# Side-chain replacements in a minibinder for Campylobacter ZapA

The target, from the Campylobacter cell division protein ZapA: MTEIVLSITAKANKDYTVKLDDSFAEAFERDLERLLDGKKQFEVKDLLHAFMQKCHEYYEQETRINSLLGNIGSIAQSLDGKYKE

The starting design, a 92-residue minibinder: SRRELLNQAIQIADNMISFLKSAIKEYEEDGDADEEELKFLKNQLEIVKVLRQILENLRDEDGEDDEEEIEILEIMLIFMQMFYQSLKRRFS

Predicted starting complex, target first:
Amino acid sequence: MTEIVLSITAKANKDYTVKLDDSFAEAFERDLERLLDGKKQFEVKDLLHAFMQKCHEYYEQETRINSLLGNIGSIAQSLDGKYKE
Amino acid sequence: SRRELLNQAIQIADNMISFLKSAIKEYEEDGDADEEELKFLKNQLEIVKVLRQILENLRDEDGEDDEEEIEILEIMLIFMQMFYQSLKRRFS
Repeated sequence: MTEIVLSITAKANKDYTVKLDDSFAEAFERDLERLLDGKKQFEVKDLLHAFMQKCHEYYEQETRINSLLGNIGSIAQSLDGKYKE
Repeated sequence: SRRELLNQAIQIADNMISFLKSAIKEYEEDGDADEEELKFLKNQLEIVKVLRQILENLRDEDGEDDEEEIEILEIMLIFMQMFYQSLKRRFS
């Protein structure tokens, strides 16, 4: 088991420890580092965005998450710009 | 509202935690249980527990309504609900 510490800043900075099996933890850490641009502390909003992106990437092939994330992907893209048809 | 969305998300998280704990117990009691499915369930339980903690802390924070945060929470609720239904279908 691998312990992953998420350092999240809201009003106060708090650390959250997640214990994952080694193979999943490796992929989880790699994607988090990429999605958070290497930040060691991040806001809850950043984590929610990274979490949604990781769910999209992790479950795309296994769970038909594609159709769900397709809708969410359109909305997530609009977070950078509000224009979507 | 923001608080209503967070309450709903916490409720879904609680439902998932309860379901995952029950499913793990059944798998551990089954001599033929698939080890990879048991690892999957345990990983998901840990993630949902942490998510619940984050949601609680977010709910305890007072602040201005943020339209962007509301949209993110709405998307997250949809995701959590679909994931919960998928867990129930797979492990019920």

At the start, the binder's second helix lies against target strand residues Ile8, Tyr16 and Val18, reaching target Phe24 at one end and Lys11 at the other. Its third helix meets a target helix bearing Lys45, Leu48, His49 and Met52.

All structures and binding changes here are computed predictions, not experimental observations. Each variant is made from and compared with the baseline, the best design so far.

1. Binder Phe83, in the third helix, has no steady target contact. Is the Phe83→Val variant an improvement over the starting design? No, its predicted binding is on par. Valine makes no lasting contact either, which may explain the tie, although binder Glu46 gains a hydrogen bond to the backbone of target Lys19. The starting design remains the baseline.

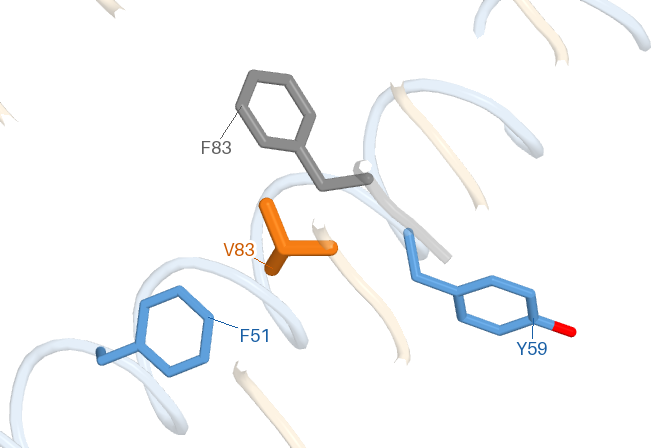
Phe83→Val beside target Phe51 and Tyr59, with the old side chain gray, the new one orange and target residues blue. Dashes in these pictures mark polar contacts in a single prediction; some don't hold up in repeat predictions, and the text doesn't count them.

2. In the binder's second helix, Glu46 grazes target Lys19 and Leu58 rests on target Val44; loop residue Gly63 has no steady partner. Is Glu46→Gln + Leu58→Tyr + Gly63→Glu expected to enhance or reduce affinity? It is expected to enhance it. Gln46 brushes target Val18, Lys19 and Leu20, Tyr58 stays on Val44, and Glu63 just reaches target Lys11. The binder also shifts, and its Glu69 settles against target Lys45. The new seating may help, but no single replacement can be credited. All three carry forward.

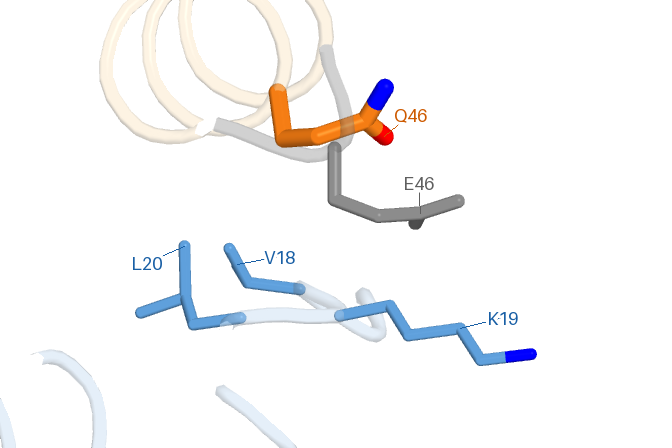
Glu46→Gln beside target Val18, Lys19 and Leu20.

3. Binder Glu56, in the second helix, does not engage the target. If Glu56→Lys were made, would binding suffer? No, it is predicted to hold steady. Lysine also stays clear, probably leaving the reversed charge little to act on. Elsewhere, binder Asn43 loses a hydrogen bond to target Asp21, and binder Glu61 its packing against target Lys11. The baseline stands.

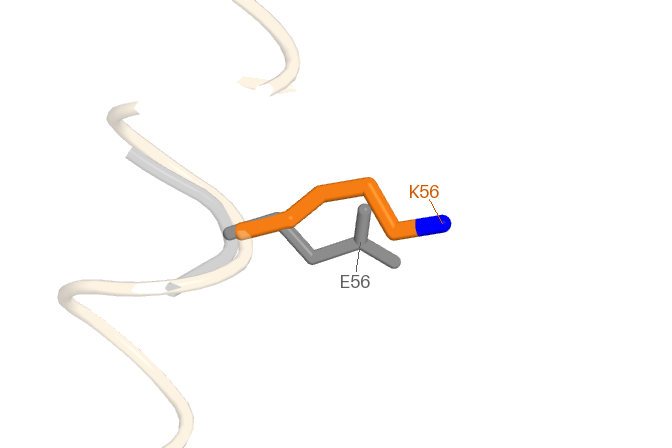
Glu56→Lys, with no target residue close enough to draw.

4. In the binder's second helix, Ile47 nestles against target Leu20 and Phe28, and Asn57 hydrogen-bonds to target Tyr16; loop residue Asp34 has no regular contact. How does Asp34→Thr + Ile47→Ser + Asn57→Pro change affinity? It probably lowers it sharply, by prediction, and the variant is dropped. No reliable bound arrangement emerges. Serine gives up hydrophobic bulk, while proline removes an amide side chain and tends to break helices, so either could be responsible.

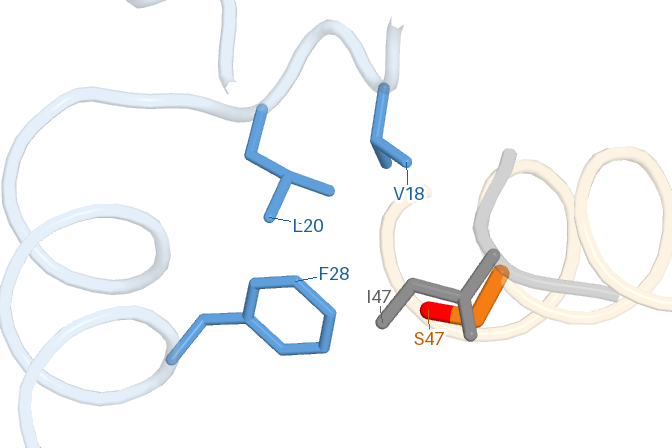
Ile47→Ser, laid onto the baseline's pose, with target Val18, Leu20 and Phe28.

5. Binder Ile47 still sits against target Leu20 and Phe28. True or false: the Ile47→Met variant would outperform the baseline? False, it is predicted to underperform. Its position on the target is uncertain. Methionine is hydrophobic too, which suggests that this patch prefers isoleucine's compact, branched shape to a flexible chain. Ile47 stays.

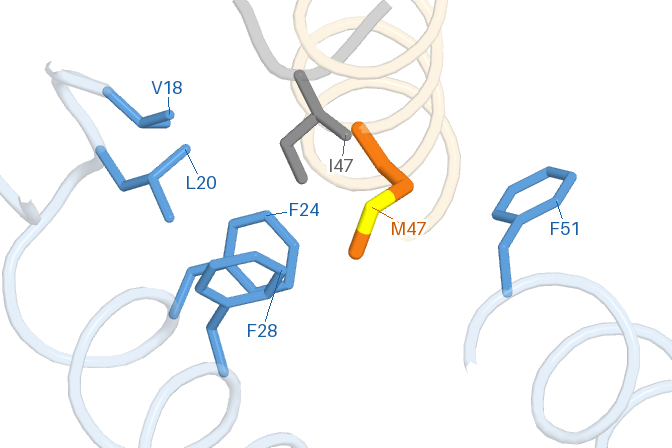
Ile47→Met among target Val18, Leu20, Phe24, Phe28 and Phe51.

6. Binder Glu61, ending the second helix, lies against target Lys11 and hydrogen-bonds to its backbone; binder Asp62, in the following loop, has no steady contact. Is the Glu61→Arg + Asp62→Gly variant an improvement over the baseline? No, it is a large predicted step backward and is set aside. The binder cannot be placed with confidence. Arginine may be repelled by Lys11, or glycine may loosen the loop.

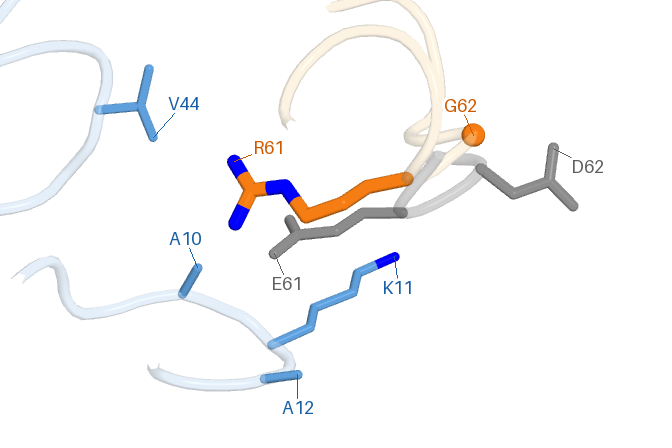
Glu61→Arg + Asp62→Gly near target Ala10, Lys11, Ala12 and Val44.

7. Binder Asn43, in the second helix, touches target Leu20 and Phe24 and hydrogen-bonds to the backbone and side chain of target Asp21. Binder Arg90, in the third helix, skims the target's Tyr58. Is Asn43→Leu + Arg90→His expected to enhance or reduce affinity? It is expected to reduce it greatly, so neither replacement is kept. There is no dependable complex to inspect, but leucine's side chain cannot form hydrogen bonds, a plausible cause. An effect of His90 cannot be excluded.

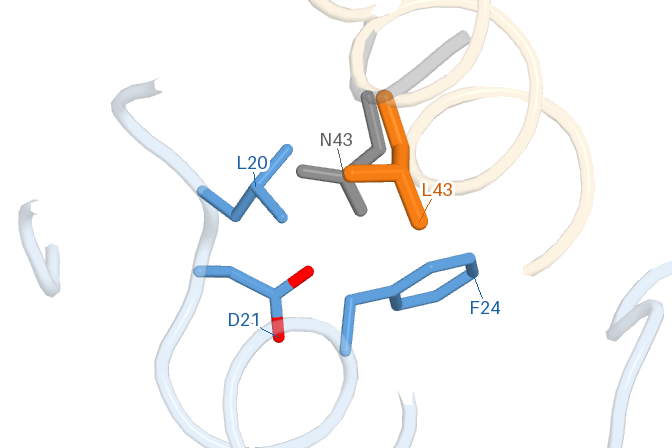
Asn43→Leu, laid onto the baseline's pose, with target Leu20, Asp21 and Phe24.

8. Binder Met76, in the third helix, contacts target Leu48 and Phe51. If Met76→Phe were made, would binding suffer? No, modelled binding would actually improve. Phenylalanine keeps those partners and adds target Met52, while binder Phe83 now meets Phe51. A broad, rigid ring seems to cover this hydrophobic surface more fully. This variant becomes the baseline.

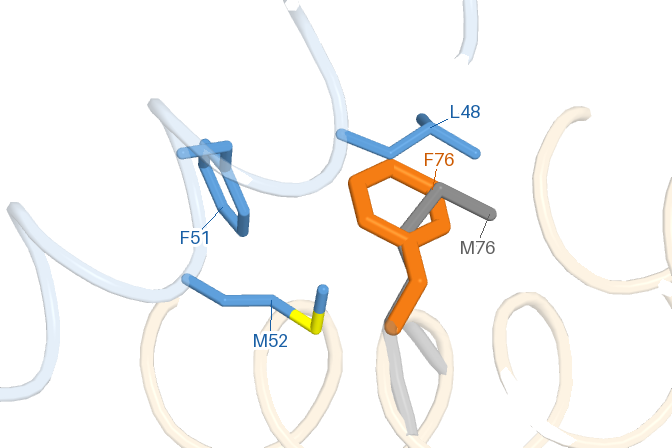
Met76→Phe beside target Leu48, Phe51 and Met52.

9. Binder Asn43 touches target Leu20 and Phe24 and hydrogen-bonds to the Asp21 backbone. Binder Glu61 hydrogen-bonds to target Lys11, and binder Phe76 covers target Leu48, Phe51 and Met52. How does Asn43→Ala + Glu61→Gln + Phe76→Ile change affinity? The prediction is a steep fall, and the baseline stands. No trustworthy placement results. A hydrogen-bonding group, a charge and a ring disappear together, so their shares of the loss are unknown.

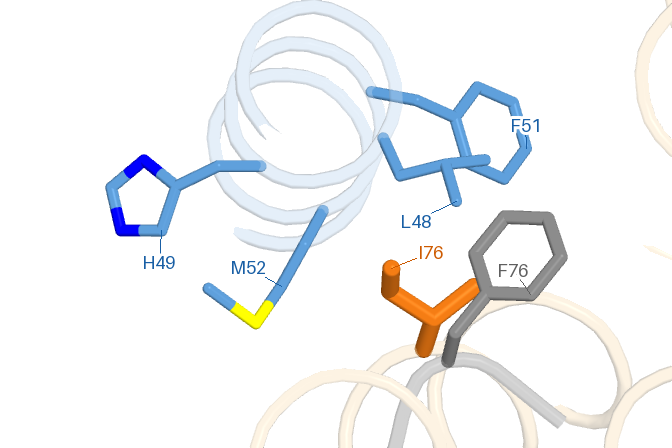
Phe76→Ile beside target Leu48, His49, Phe51 and Met52.

10. Binder Gln44, in the second helix, grazes target Phe24, and binder Ile72, in the third, leans on target His49. True or false: the Gln44→Leu + Ile72→Leu variant would outperform the baseline? True, it is predicted to bind better. Leu44 has no steady contact, whereas Leu72 fits among target Lys45, Leu48, His49 and Met52. Branching farther from the backbone may suit position 72, though neither replacement is tested alone. Both carry forward.

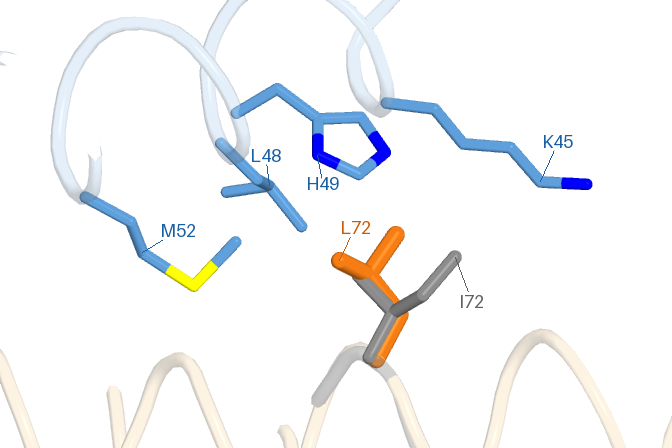
Ile72→Leu among target Lys45, Leu48, His49 and Met52.

11. Binder Phe79, in the third helix, lies across target Met52, Cys55 and His56; binder Glu36, in the second, is off the interface. Is the Glu36→Tyr + Phe79→Tyr variant an improvement over the baseline? No, it is computed to be on par and is not kept. Tyr36 finds no partner. Tyr79 preserves the packing and adds a hydrogen bond to His56, which may only repay the cost of taking its hydroxyl out of water.

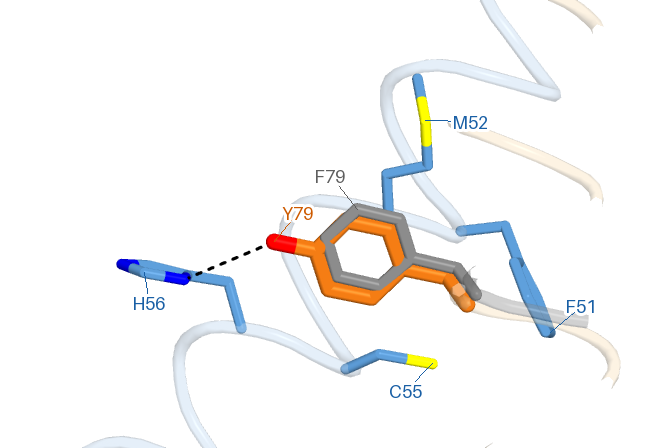
Phe79→Tyr beside target Phe51, Met52, Cys55 and His56.

12. Binder Phe76 spans target Leu48, Phe51 and Met52. Is Phe76→Leu expected to enhance or reduce affinity? It is expected to reduce it severely. Leucine retains Leu48 and Phe51 but misses Met52, and binder Leu72 loses its hold on Leu48. The ring appears to supply reach and support for neighboring packing that the smaller side chain lacks. Phe76 stays.

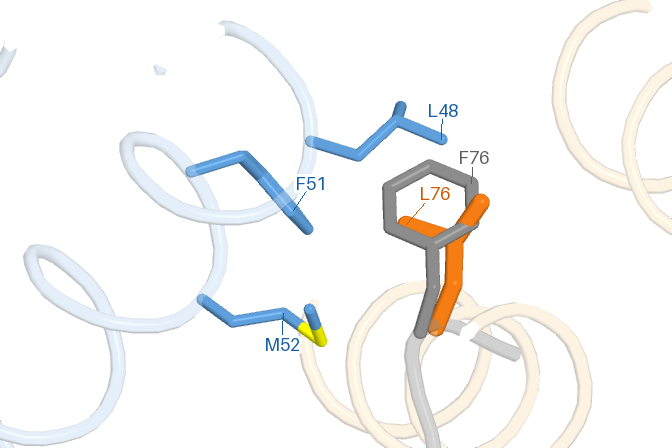
Phe76→Leu beside target Leu48, Phe51 and Met52.

13. Binder loop residue Asp66 brushes target Lys45, and binder Ile75, in the third helix, rests on target Met52. If Asp66→Phe + Ile75→Ala were made, would binding suffer? No, predicted binding would hold steady. Phe66 makes no lasting contact, and Ala75 only just reaches Met52. Position 75 may matter little because other binder residues also cover that methionine. The baseline is unchanged.

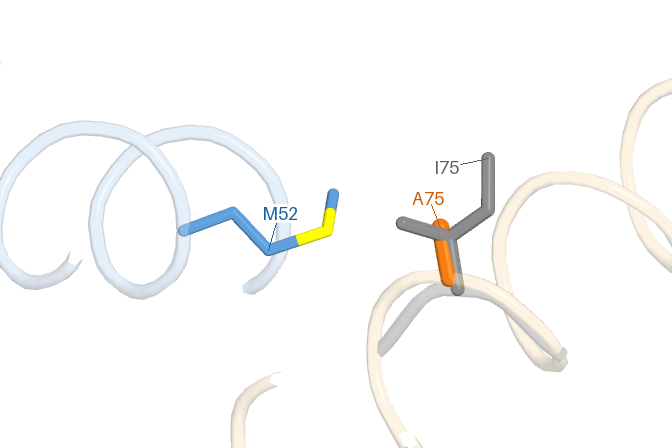
Ile75→Ala beside target Met52.

14. Binder Val48 and Glu71, in the second and third helices respectively, have no steady target partners. How does Val48→Ile + Glu71→Ala change affinity? It probably leaves it unchanged, according to the model. Neither new side chain engages the target, the likely reason for the tie, and neither is kept.

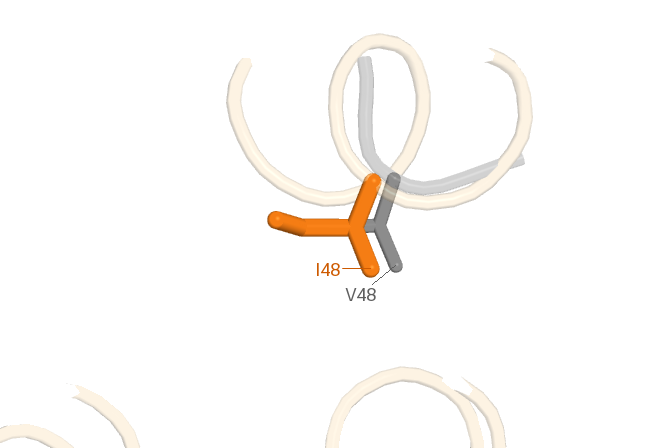
Val48→Ile, with no target residue close enough to draw.

15. Binder Asn57 hydrogen-bonds to target Tyr16, while binder Glu61 now only skims target Ala10, Lys11 and Ala12. True or false: the Asn57→Phe + Glu61→Tyr variant would outperform the baseline? False, it is predicted to underperform and is dropped. Phe57 meets target Ala10 and Lys14; Tyr61 lies against Ala10 and Lys11 and hydrogen-bonds to the Lys11 backbone. However, the Tyr16 bond is gone, and binder Leu72 loses target Leu48. These losses may outweigh the added packing.

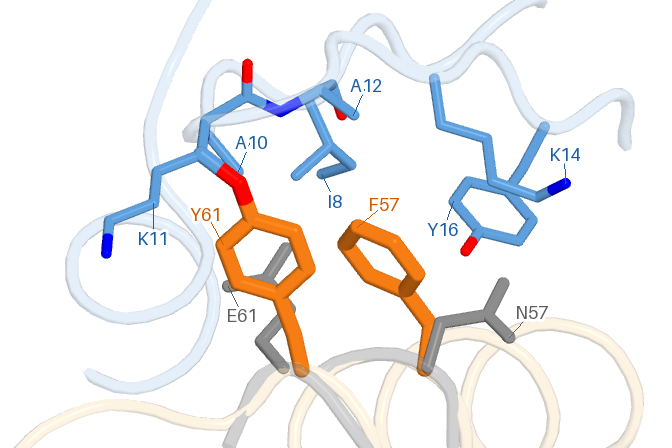
Asn57→Phe + Glu61→Tyr near target Ile8, Ala10, Lys11, Ala12, Lys14 and Tyr16.

16. Binder Phe79 contacts target Met52, Cys55 and His56. Is Phe79→Tyr alone an improvement over the baseline? No, predicted binding is on par. Tyrosine keeps the same neighbors, this time without a hydrogen bond to His56, suggesting that the hydroxyl adds little. Phe79 stays.

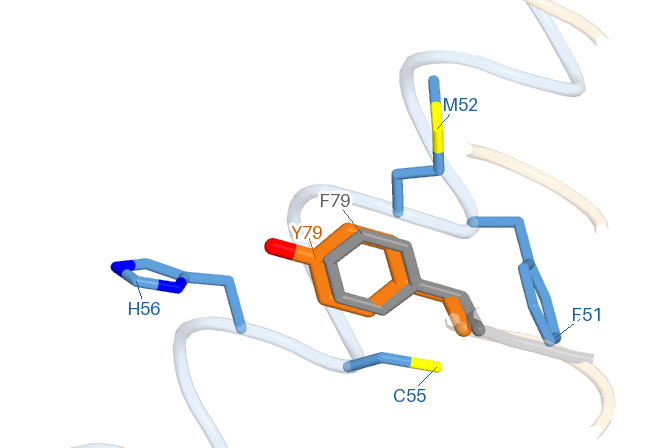
Phe79→Tyr with target Phe51, Met52, Cys55 and His56.

17. Binder Asn43 sits against target Leu20 and Phe24 and hydrogen-bonds to the Asp21 backbone. Binder Ile75 and Phe79 share target Met52, with Phe79 also reaching Cys55 and His56. Is Asn43→Asp + Ile75→Val + Phe79→His expected to enhance or reduce affinity? It is expected to do neither, and the baseline stands. Val75 keeps Met52, and His79 keeps Met52 and Cys55 but loses His56. Asp43 preserves the packing and backbone bond despite lying against the like-charged Asp21. That bond may help explain why this variant fares better than those with leucine or alanine at 43.

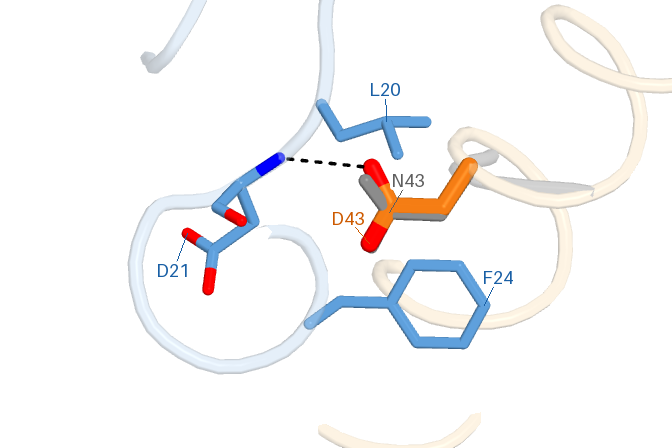
Asn43→Asp beside target Leu20, Asp21 and Phe24.

18. Binder Arg3, in the first helix, makes no steady target contact. If Arg3→Glu were made, would binding suffer? No, it is computed to hold steady. Glutamate is also out of contact, so the charge here probably matters little. The replacement is not kept.

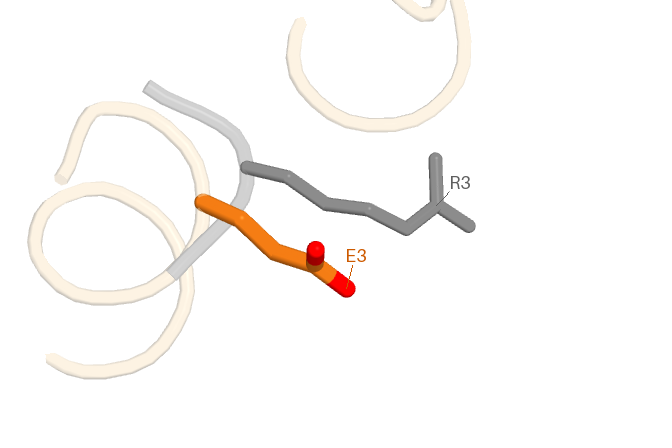
Arg3→Glu, with no target residue close enough to draw.

The best design overall is variant 10, carrying Gln44→Leu + Glu46→Gln + Leu58→Tyr + Gly63→Glu + Ile72→Leu + Met76→Phe. It is predicted to bind far better than the start, with a confidently modelled interface.

Its sequence: SRRELLNQAIQIADNMISFLKSAIKEYEEDGDADEEELKFLKNLLQIVKVLRQILENYRDEDEEDDEEEIELLEIFLIFMQMFYQSLKRRFS

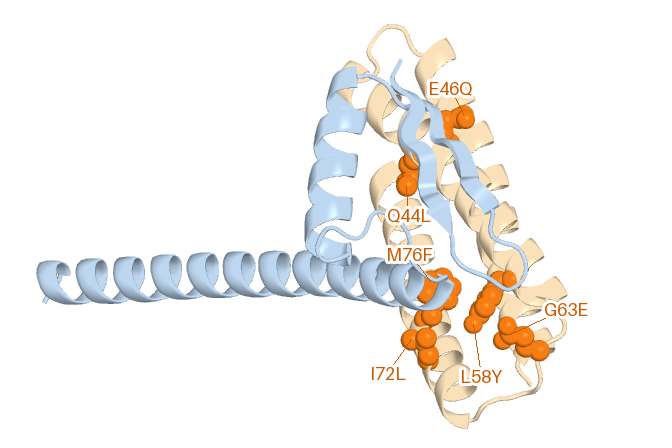
The whole final complex, with the target pale blue, the binder pale orange and side chains that differ from the start as orange spheres.

The predictions favor a binder that closely covers target Leu48, Phe51 and Met52. The clearest preference is for phenylalanine at binder position 76, over methionine or leucine. Leucine at 72 appears to complement it, though it arrives with another replacement. Binder position 79 tolerates phenylalanine, tyrosine or histidine, and 75 tolerates smaller side chains.

Along the binder's second helix, the predictions favor isoleucine at 47 against target Leu20, Phe24 and Phe28, with binder Val50 and Ile54 continuing the hydrophobic face. Combined replacements suggest keeping a small hydrogen-bonding side chain at 43 for the target's Asp21 backbone, and asparagine at 57 for target Tyr16. Binder Gln46, Tyr58 and Glu63 are favored as a group.

The predictions argue against losing the ring at 76 or putting methionine at 47. Less certainly, they disfavor nonpolar residues at 43, serine at 47, proline or phenylalanine at 57, and positive charge beside target Lys11. Replacements made only outside the interface bring no predicted gain.